Q: An exposed phenylalanine near a cluster of acidic residues marks this site on the T6SS immunity protein Tdi1 C-terminal domain-containing protein from Planctomycetia. The binder is a nanobody, numbered sequentially rather than by an antibody scheme.

Target: MEITLNDLTINPEGIDIDELLNDWAWAMPEPMRPVLLTALGDLFAQGESGAVYFIDVIEGDIRPVAEDGSTFEELLSDTEFVTDHLFPARVVELRDAGIELEANQVYSHQQPLVLGGSDELENYETSEVSVYISILGQIHEQVKDLPEGTVISDVEIEDIE

Starting binder: QLQLVESGGGLVQPGGSLRLSCEASGFTFSSSANYWYRQAPGKQRELVALINDRGLVNLADSVKGRFTISRDNAKNTVYLQMNSLRPEDTAIYYCVTRLNSGKTGPDYWGKGTPVTVSS

Predicted starting complex, target first:
Amino acid sequence: MEITLNDLTINPEGIDIDELLNDWAWAMPEPMRPVLLTALGDLFAQGESGAVYFIDVIEGDIRPVAEDGSTFEELLSDTEFVTDHLFPARVVELRDAGIELEANQVYSHQQPLVLGGSDELENYETSEVSVYISILGQIHEQVKDLPEGTVISDVEIEDIE
Amino acid sequence: QLQLVESGGGLVQPGGSLRLSCEASGFTFSSSANYWYRQAPGKQRELVALINDRGLVNLADSVKGRFTISRDNAKNTVYLQMNSLRPEDTAIYYCVTRLNSGKTGPDYWGKGTPVTVSS
């Protein structure tokens, strides 16, 4: 199967970009705006400094990947960068398993990995991207300070809106 | 290069305890997830315990309350403390690391350490 960058990203049309990251403010080094949404629900965002960050929604991590937008655009042609951030093999695997994305959807875990879900095909579904990103931001904020060794099934996660 | 070496397996009576260790070498990675899987003869491999890069733990229902997973990042070592062992815990136990914190990165598997729980 031939896969392109368009297969690894989602169209932002119809998504409220200005509100997308409201539940991630606790993790941001600076104000930033989404510039690319991936099929697995992670995203890239550009800060006011011009730096481009990768927001790892699954693991709750934000890290810089490029000094500016032009450097970021060049990285999207780099096979290793695409493999390491867009996970084309996993996207192909999910499509081959019959899981199809509709408009504004991302591949998501039924049970988030941070809450003990597995990265197995049985634990995948699809979710609306805005809801997914918001929910994961709220979950990660609640668990970020839990002590090492905490058994996550014993932890009550407060209601998520 | 990167290696995972398990130790601590063996023969134990029901109700006994074992502590498995898994030492990683050639690898330091702050976002890795560490797993213990087991496979009994004739059965599919199953996840027993997980500790993620934040130190949060998940345990299979069948071992919850009896097994504990922990990690010493300074020693690149993951432990599985197994208490109140039962014959159904008999299996080869595998230490597994994923470099991208449970995403589809390469999996690194140890050779396995056998555990036998038998009278």

How are its mutants judged?

A: Structures and outcomes alike are computational predictions, not experimental measurements. Each mutant is built on and compared with the reference, the best design so far.

Q: Binder Ser101, in CDR3, grazes target Glu59. What does S101Q do?

A: It scores level with the reference. Gln101 rests against Glu59, while binder Arg98 loses its salt bridge to target Asp119, perhaps an even trade.

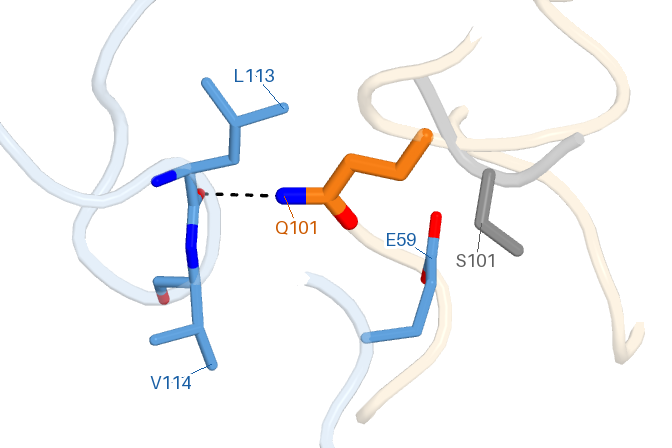
S101Q near target Glu59, Leu113 and Val114, with the old side chain gray, the new one orange and target residues blue. Dashes in these pictures mark polar contacts in a single prediction; the discussion ignores those that don't recur across predictions.

Q: And T104Q, where the CDR3 threonine lies against target Arg90?

A: Predicted affinity is about the same. Gln104 leans on target Phe87 instead, and the binder's Arg98 bridge is again absent.

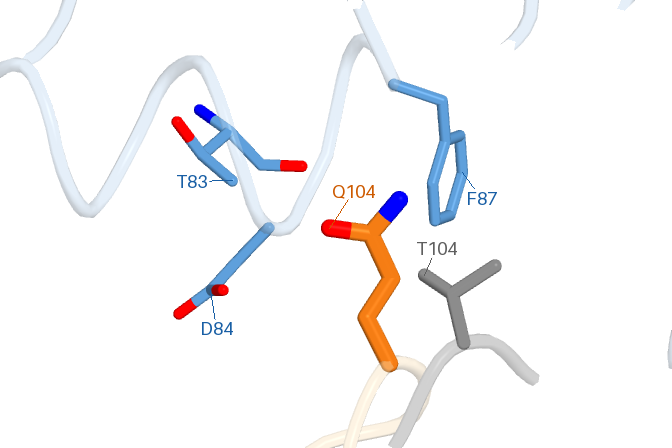
T104Q near target Thr83, Asp84 and Phe87, with the old binder overlaid on the new pose.

Q: What if S101G removes the side chain that brushes target Glu59?

A: The ranking hardly moves. Gly101 skims target Glu59 and Leu113. The binder loses the Arg98 bridge and framework Lys64's hydrogen bond to target Ser153, so neither seems essential.

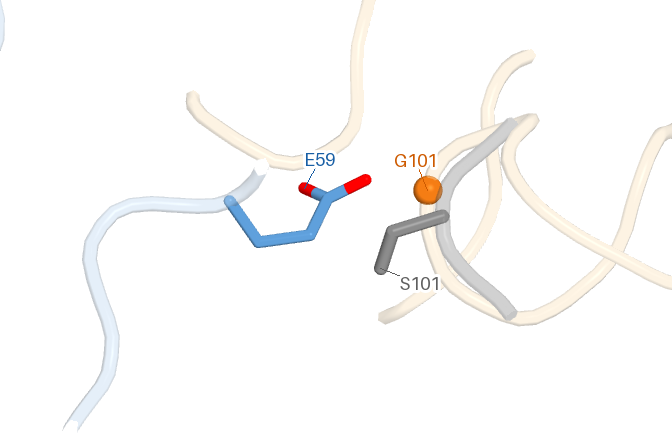
S101G beside target Glu59.

Q: In CDR2, Asn58 touches target Gly116 and hydrogen-bonds to its backbone. How does N58H fare?

A: It roughly ties with the reference. His58 keeps the packing without the hydrogen bond, suggesting that bond adds little. The binder's Arg98 bridge drops out here too.

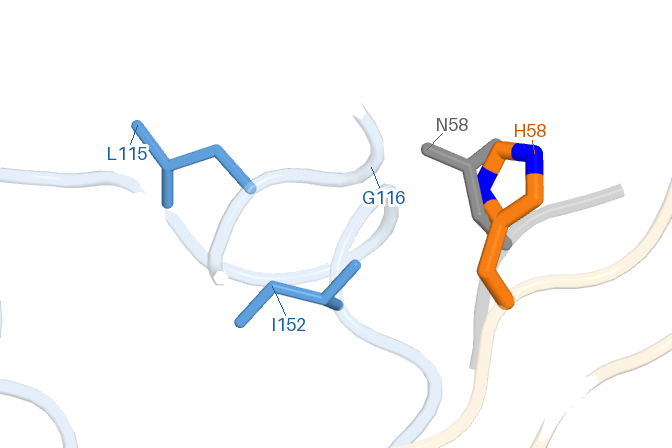
N58H among target Leu115, Gly116 and Ile152.

Q: Asp53 of CDR2 sits close to target Glu59, another negative charge. What about D53K?

A: It outperforms the reference in silico and is carried forward. Lys53 only brushes Glu59, and binder Ile51 gains contact with target Glu148. Relief of charge repulsion is the likely reason.

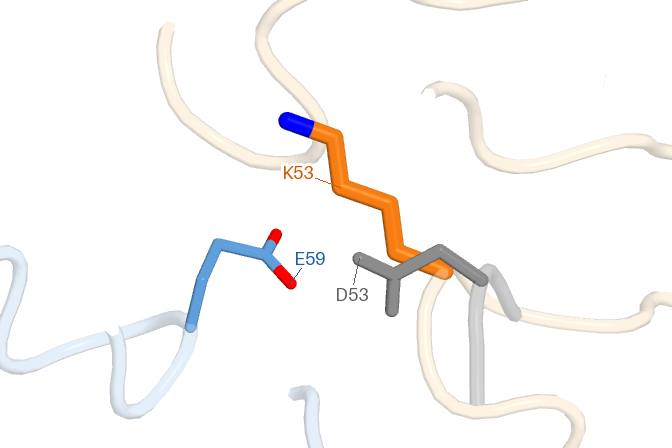
D53K next to target Glu59.

Q: CDR2's Val57 rests on target Gly149 and Val151, and pairs its backbone with target Thr150 and Ile152. What does V57L do?

A: There is no appreciable predicted effect. Leu57 keeps those interactions and adds packing on Thr150. That may be offset at target Glu148, which loses its contact with binder Ile51 and its salt bridge with framework Arg71.

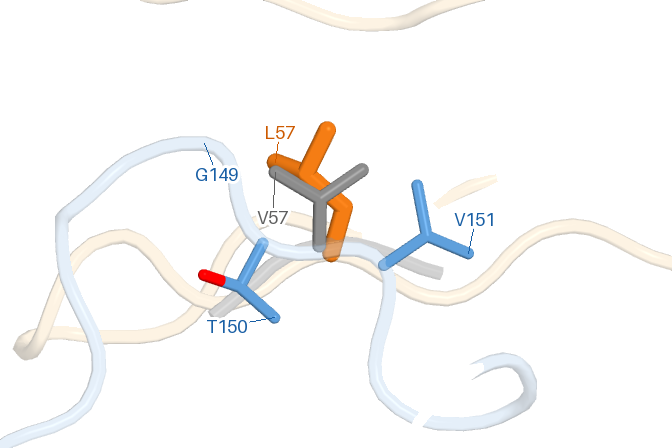
V57L along target Gly149, Thr150 and Val151.

Q: Gly55 in CDR2 shares a backbone hydrogen bond with target Gly149. What happens with G55T?

A: It scores below the reference. Thr55 keeps the bond and meets target Glu148, which parts from binder Ile51 and Arg71. Nearby binder residues gain contacts with target Val114 and Ile152, but the added side chain may disturb how the loop sits.

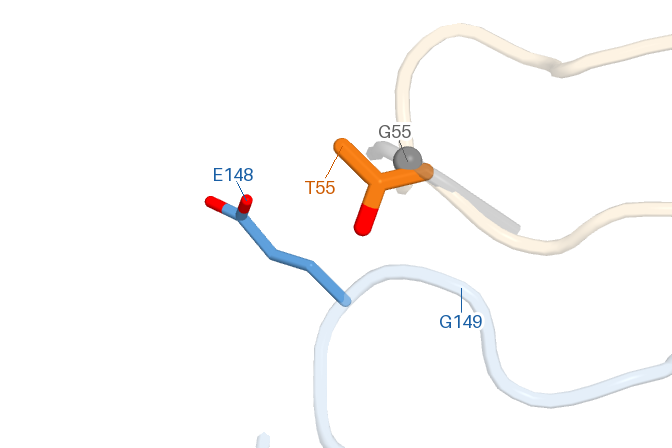
G55T by target Glu148 and Gly149.

Q: Lys103 of CDR3 forms salt bridges with target Asp42 and Asp56 and lies against Ile58 and Phe87. And K103R?

A: Predicted affinity is higher, making this the new reference. Arg103 keeps the same partners, and the backbone of binder Gly102 gains a hydrogen bond to target Arg90. Arginine's broad, flat charged group probably spans the aspartates better.

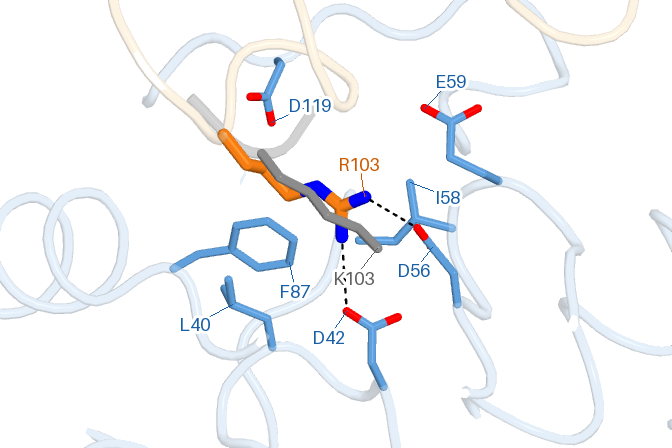
K103R amid target residues including Asp42, Asp56, Ile58 and Phe87.

Q: Back at binder Gly55, backbone-bonded to target Gly149, what does G55R give?

A: It is predicted to impair binding. Arg55 retains the bond and even forms a salt bridge with target Glu148. Binder Leu56 trades target Val143 for Ile152, while binder Ile51 and Leu59 lose packing. Since threonine also costs, this spot seems best suited to glycine's small size or backbone freedom.

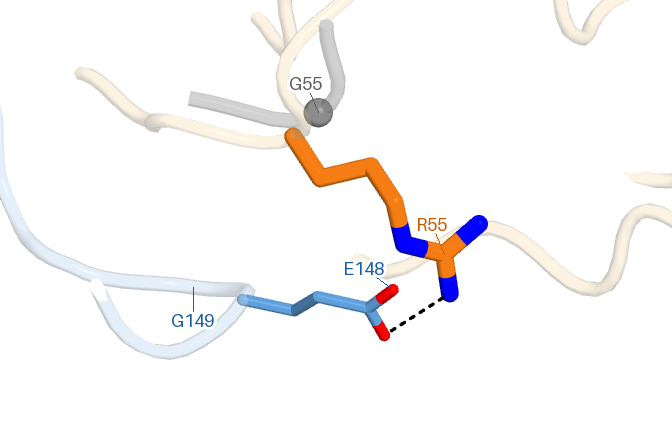
G55R by target Glu148 and Gly149.

Q: Binder Thr104 now only skims target Thr83 and Phe87. Does T104G matter?

A: It scores much like the reference. Gly104 makes glancing contact with target Arg90. With glutamine neutral too, this side chain probably contributes little.

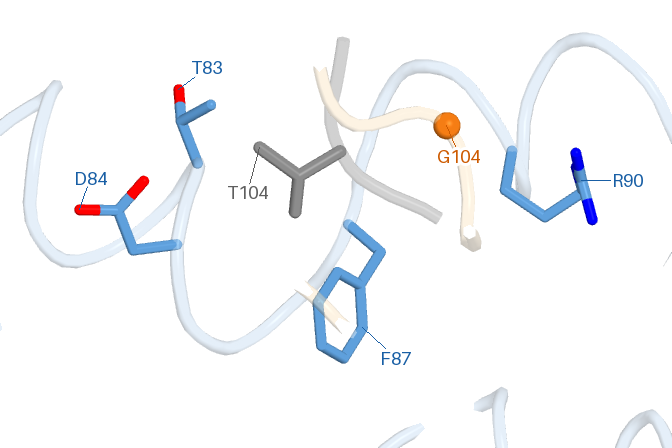
T104G near target Thr83, Asp84, Phe87 and Arg90.

Q: What about N58D, with binder Asn58 currently resting on target Gly116?

A: It scores above the reference and replaces it. Asp58 merely grazes target Ile152, but binder Arg54 gains packing on target Val114 and Val143, and binder Leu56 on Ile152. Binder Leu59 and Lys64 lose contacts. CDR2 may settle more snugly, though the aspartate's own contacts don't explain the gain.

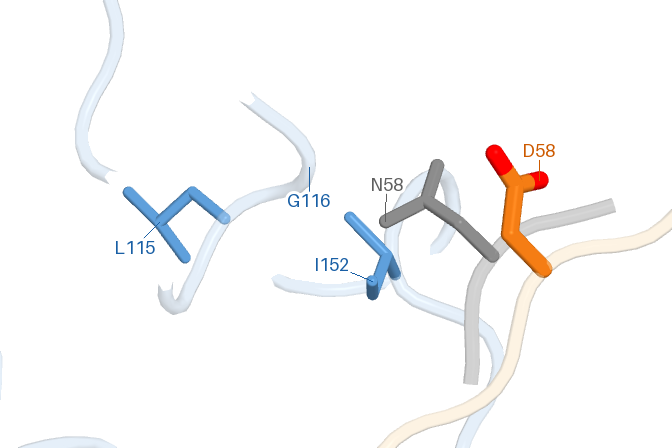
N58D among target Leu115, Gly116 and Ile152.

Q: Arg54 in CDR2 hydrogen-bonds to the target's Gly60 backbone and lies across its Val114, Val143 and Lys144. How does R54I compare?

A: Predicted affinity is essentially unchanged. Ile54 keeps just the valine contacts, so the charge and hydrogen bond look dispensable.

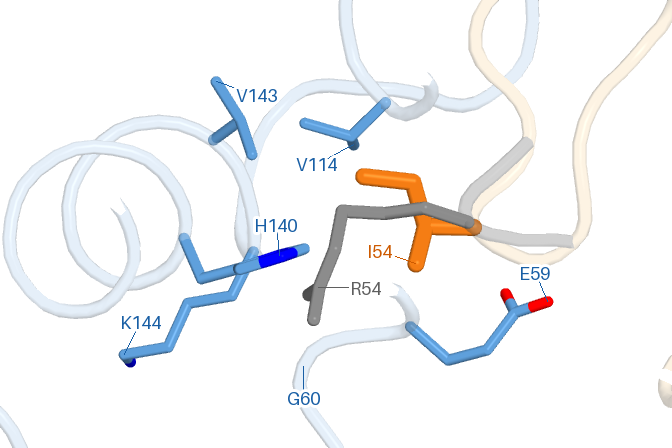
R54I with target residues including Gly60, Val114, Val143 and Lys144.

Q: And R54S, putting a small polar residue among those same partners?

A: Another near tie. Ser54 only brushes target Glu59, Val114, His140 and Val143, and binder Gly102 loses its bond to target Arg90. Even the packing at position 54 appears optional.

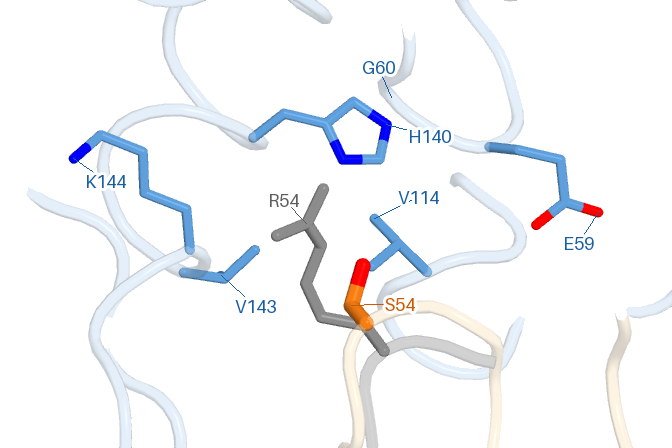
R54S with target residues including Glu59, Val114, His140 and Val143.

Q: Ile51 of CDR2 leans on target Glu148. What follows from I51D?

A: The mutant underperforms in silico. Asp51 finds no stable partner on the target, and binder Arg71 stops packing against Glu148. Trading a hydrophobic side chain for an acid near a glutamate plausibly costs packing and adds repulsion.

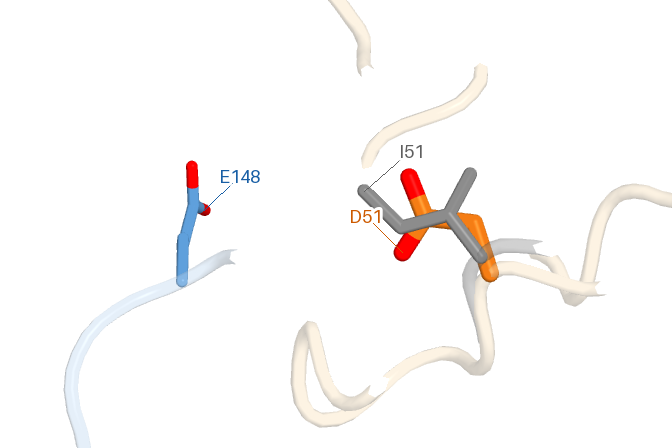
I51D near target Glu148.

Q: CDR2's Leu56 nestles against target Leu146, Thr150 and Ile152. What does L56Q do?

A: Predicted affinity is far lower. Gln56 hydrogen-bonds to the target's Val143 backbone but keeps only Ile152 of its former partners. Binder Ile51, Asn52 and Arg54 lose contacts too. New hydrogen bonds, including those from binder Asp58 and Lys64 to target Ser153, apparently cannot replace a hydrophobic fit.

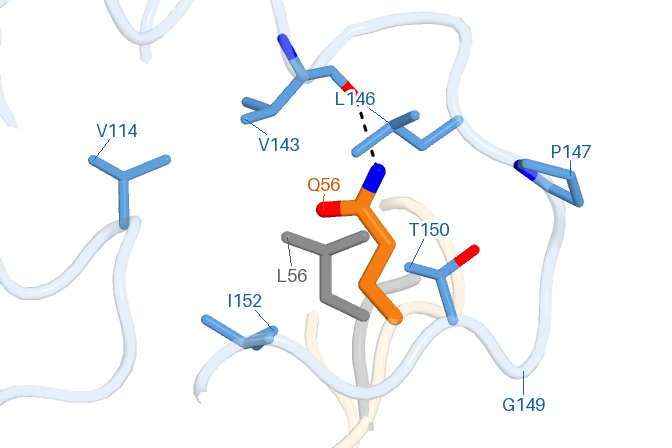
L56Q amid target residues including Val143, Leu146, Thr150 and Ile152.

Q: Asn52, also in CDR2, hydrogen-bonds to the backbone of target Val114. And N52V?

A: It performs on a par with the reference in silico. Val52 packs against Val114, perhaps compensating for the missing bond.

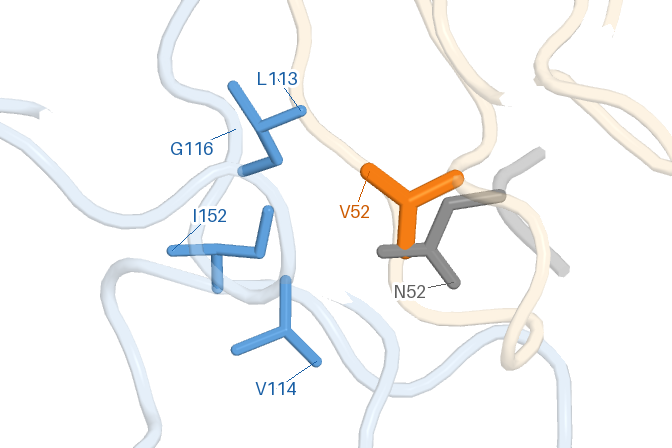
N52V near target Leu113, Val114, Gly116 and Ile152.

Q: Binder Val57 still lies on target Gly149 and Val151, with its backbone paired to Thr150 and Ile152. How does V57F fare?

A: It scores far below the reference. Phe57 preserves those interactions and adds packing on Thr150, but binder Ile51 and Arg71 lose packing on target Glu148, and binder Arg54 on target Val114. As leucine is tolerated, the larger, rigid ring may push its neighbours out of place.

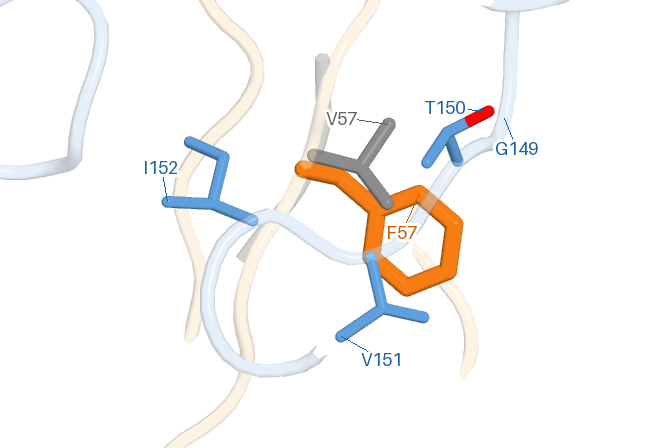
V57F along target Gly149, Thr150, Val151 and Ile152.

Q: What about L56H, at the binder leucine touching target Leu146, Thr150 and Ile152?

A: It is predicted to impair binding severely. The complex cannot be modelled reliably, so the histidine's contacts are unknown. Together with glutamine, it suggests that this patch disfavors polar replacements.

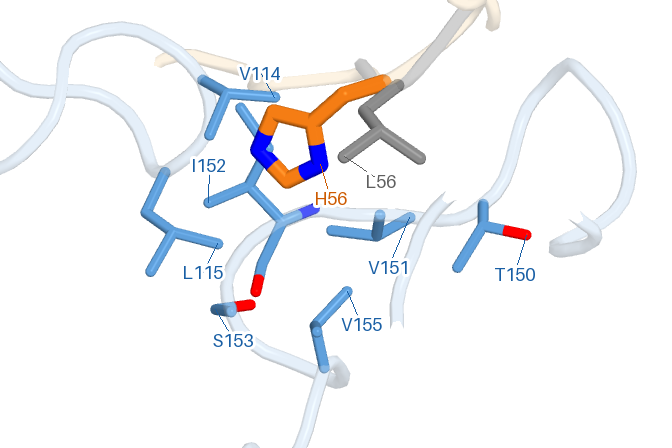
L56H overlaid on the reference's pose, near target residues including Val114, Thr150 and Ile152.

Q: Which design comes out best overall?

A: The one with D53K+N58D+K103R, which scores far above the start and has a confidently predicted interface. In this model, binder Lys53 forms a salt bridge with target Asp61.

Its sequence: QLQLVESGGGLVQPGGSLRLSCEASGFTFSSSANYWYRQAPGKQRELVALINKRGLVDLADSVKGRFTISRDNAKNTVYLQMNSLRPEDTAIYYCVTRLNSGRTGPDYWGKGTPVTVSS

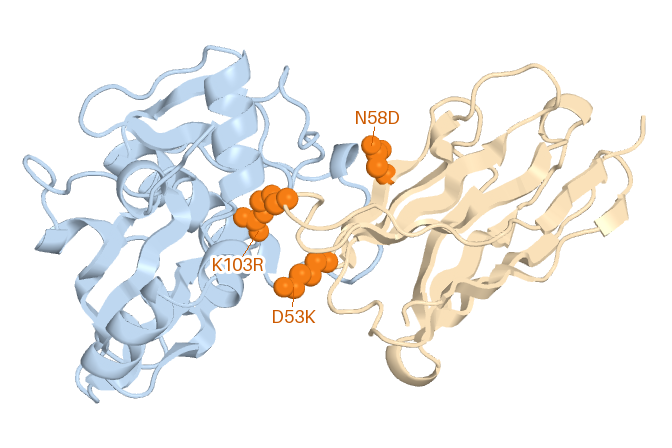
The whole final complex, with the target pale blue, the binder pale orange and the side chains of D53K+N58D+K103R as orange spheres.

Q: So what does this target want from a binder?

A: The predictions favor a CDR2 whose backbone pairs with the target's Gly149 to Ile152 stretch, with glycine at binder position 55, leucine at 56, a moderate aliphatic side chain at 57 and hydrophobic Ile51 alongside. They prefer lysine to aspartate at 53, near target Glu59 and Asp61, and arginine at 103, facing target Asp42 and Asp56. Aspartate is favored at 58, for less clear reasons.

Binder positions 52, 54, 101 and 104 tolerate the changes tried. The models argue against an acid at 51 or 53, a side chain at 55, a polar residue at 56 and an aromatic ring at 57.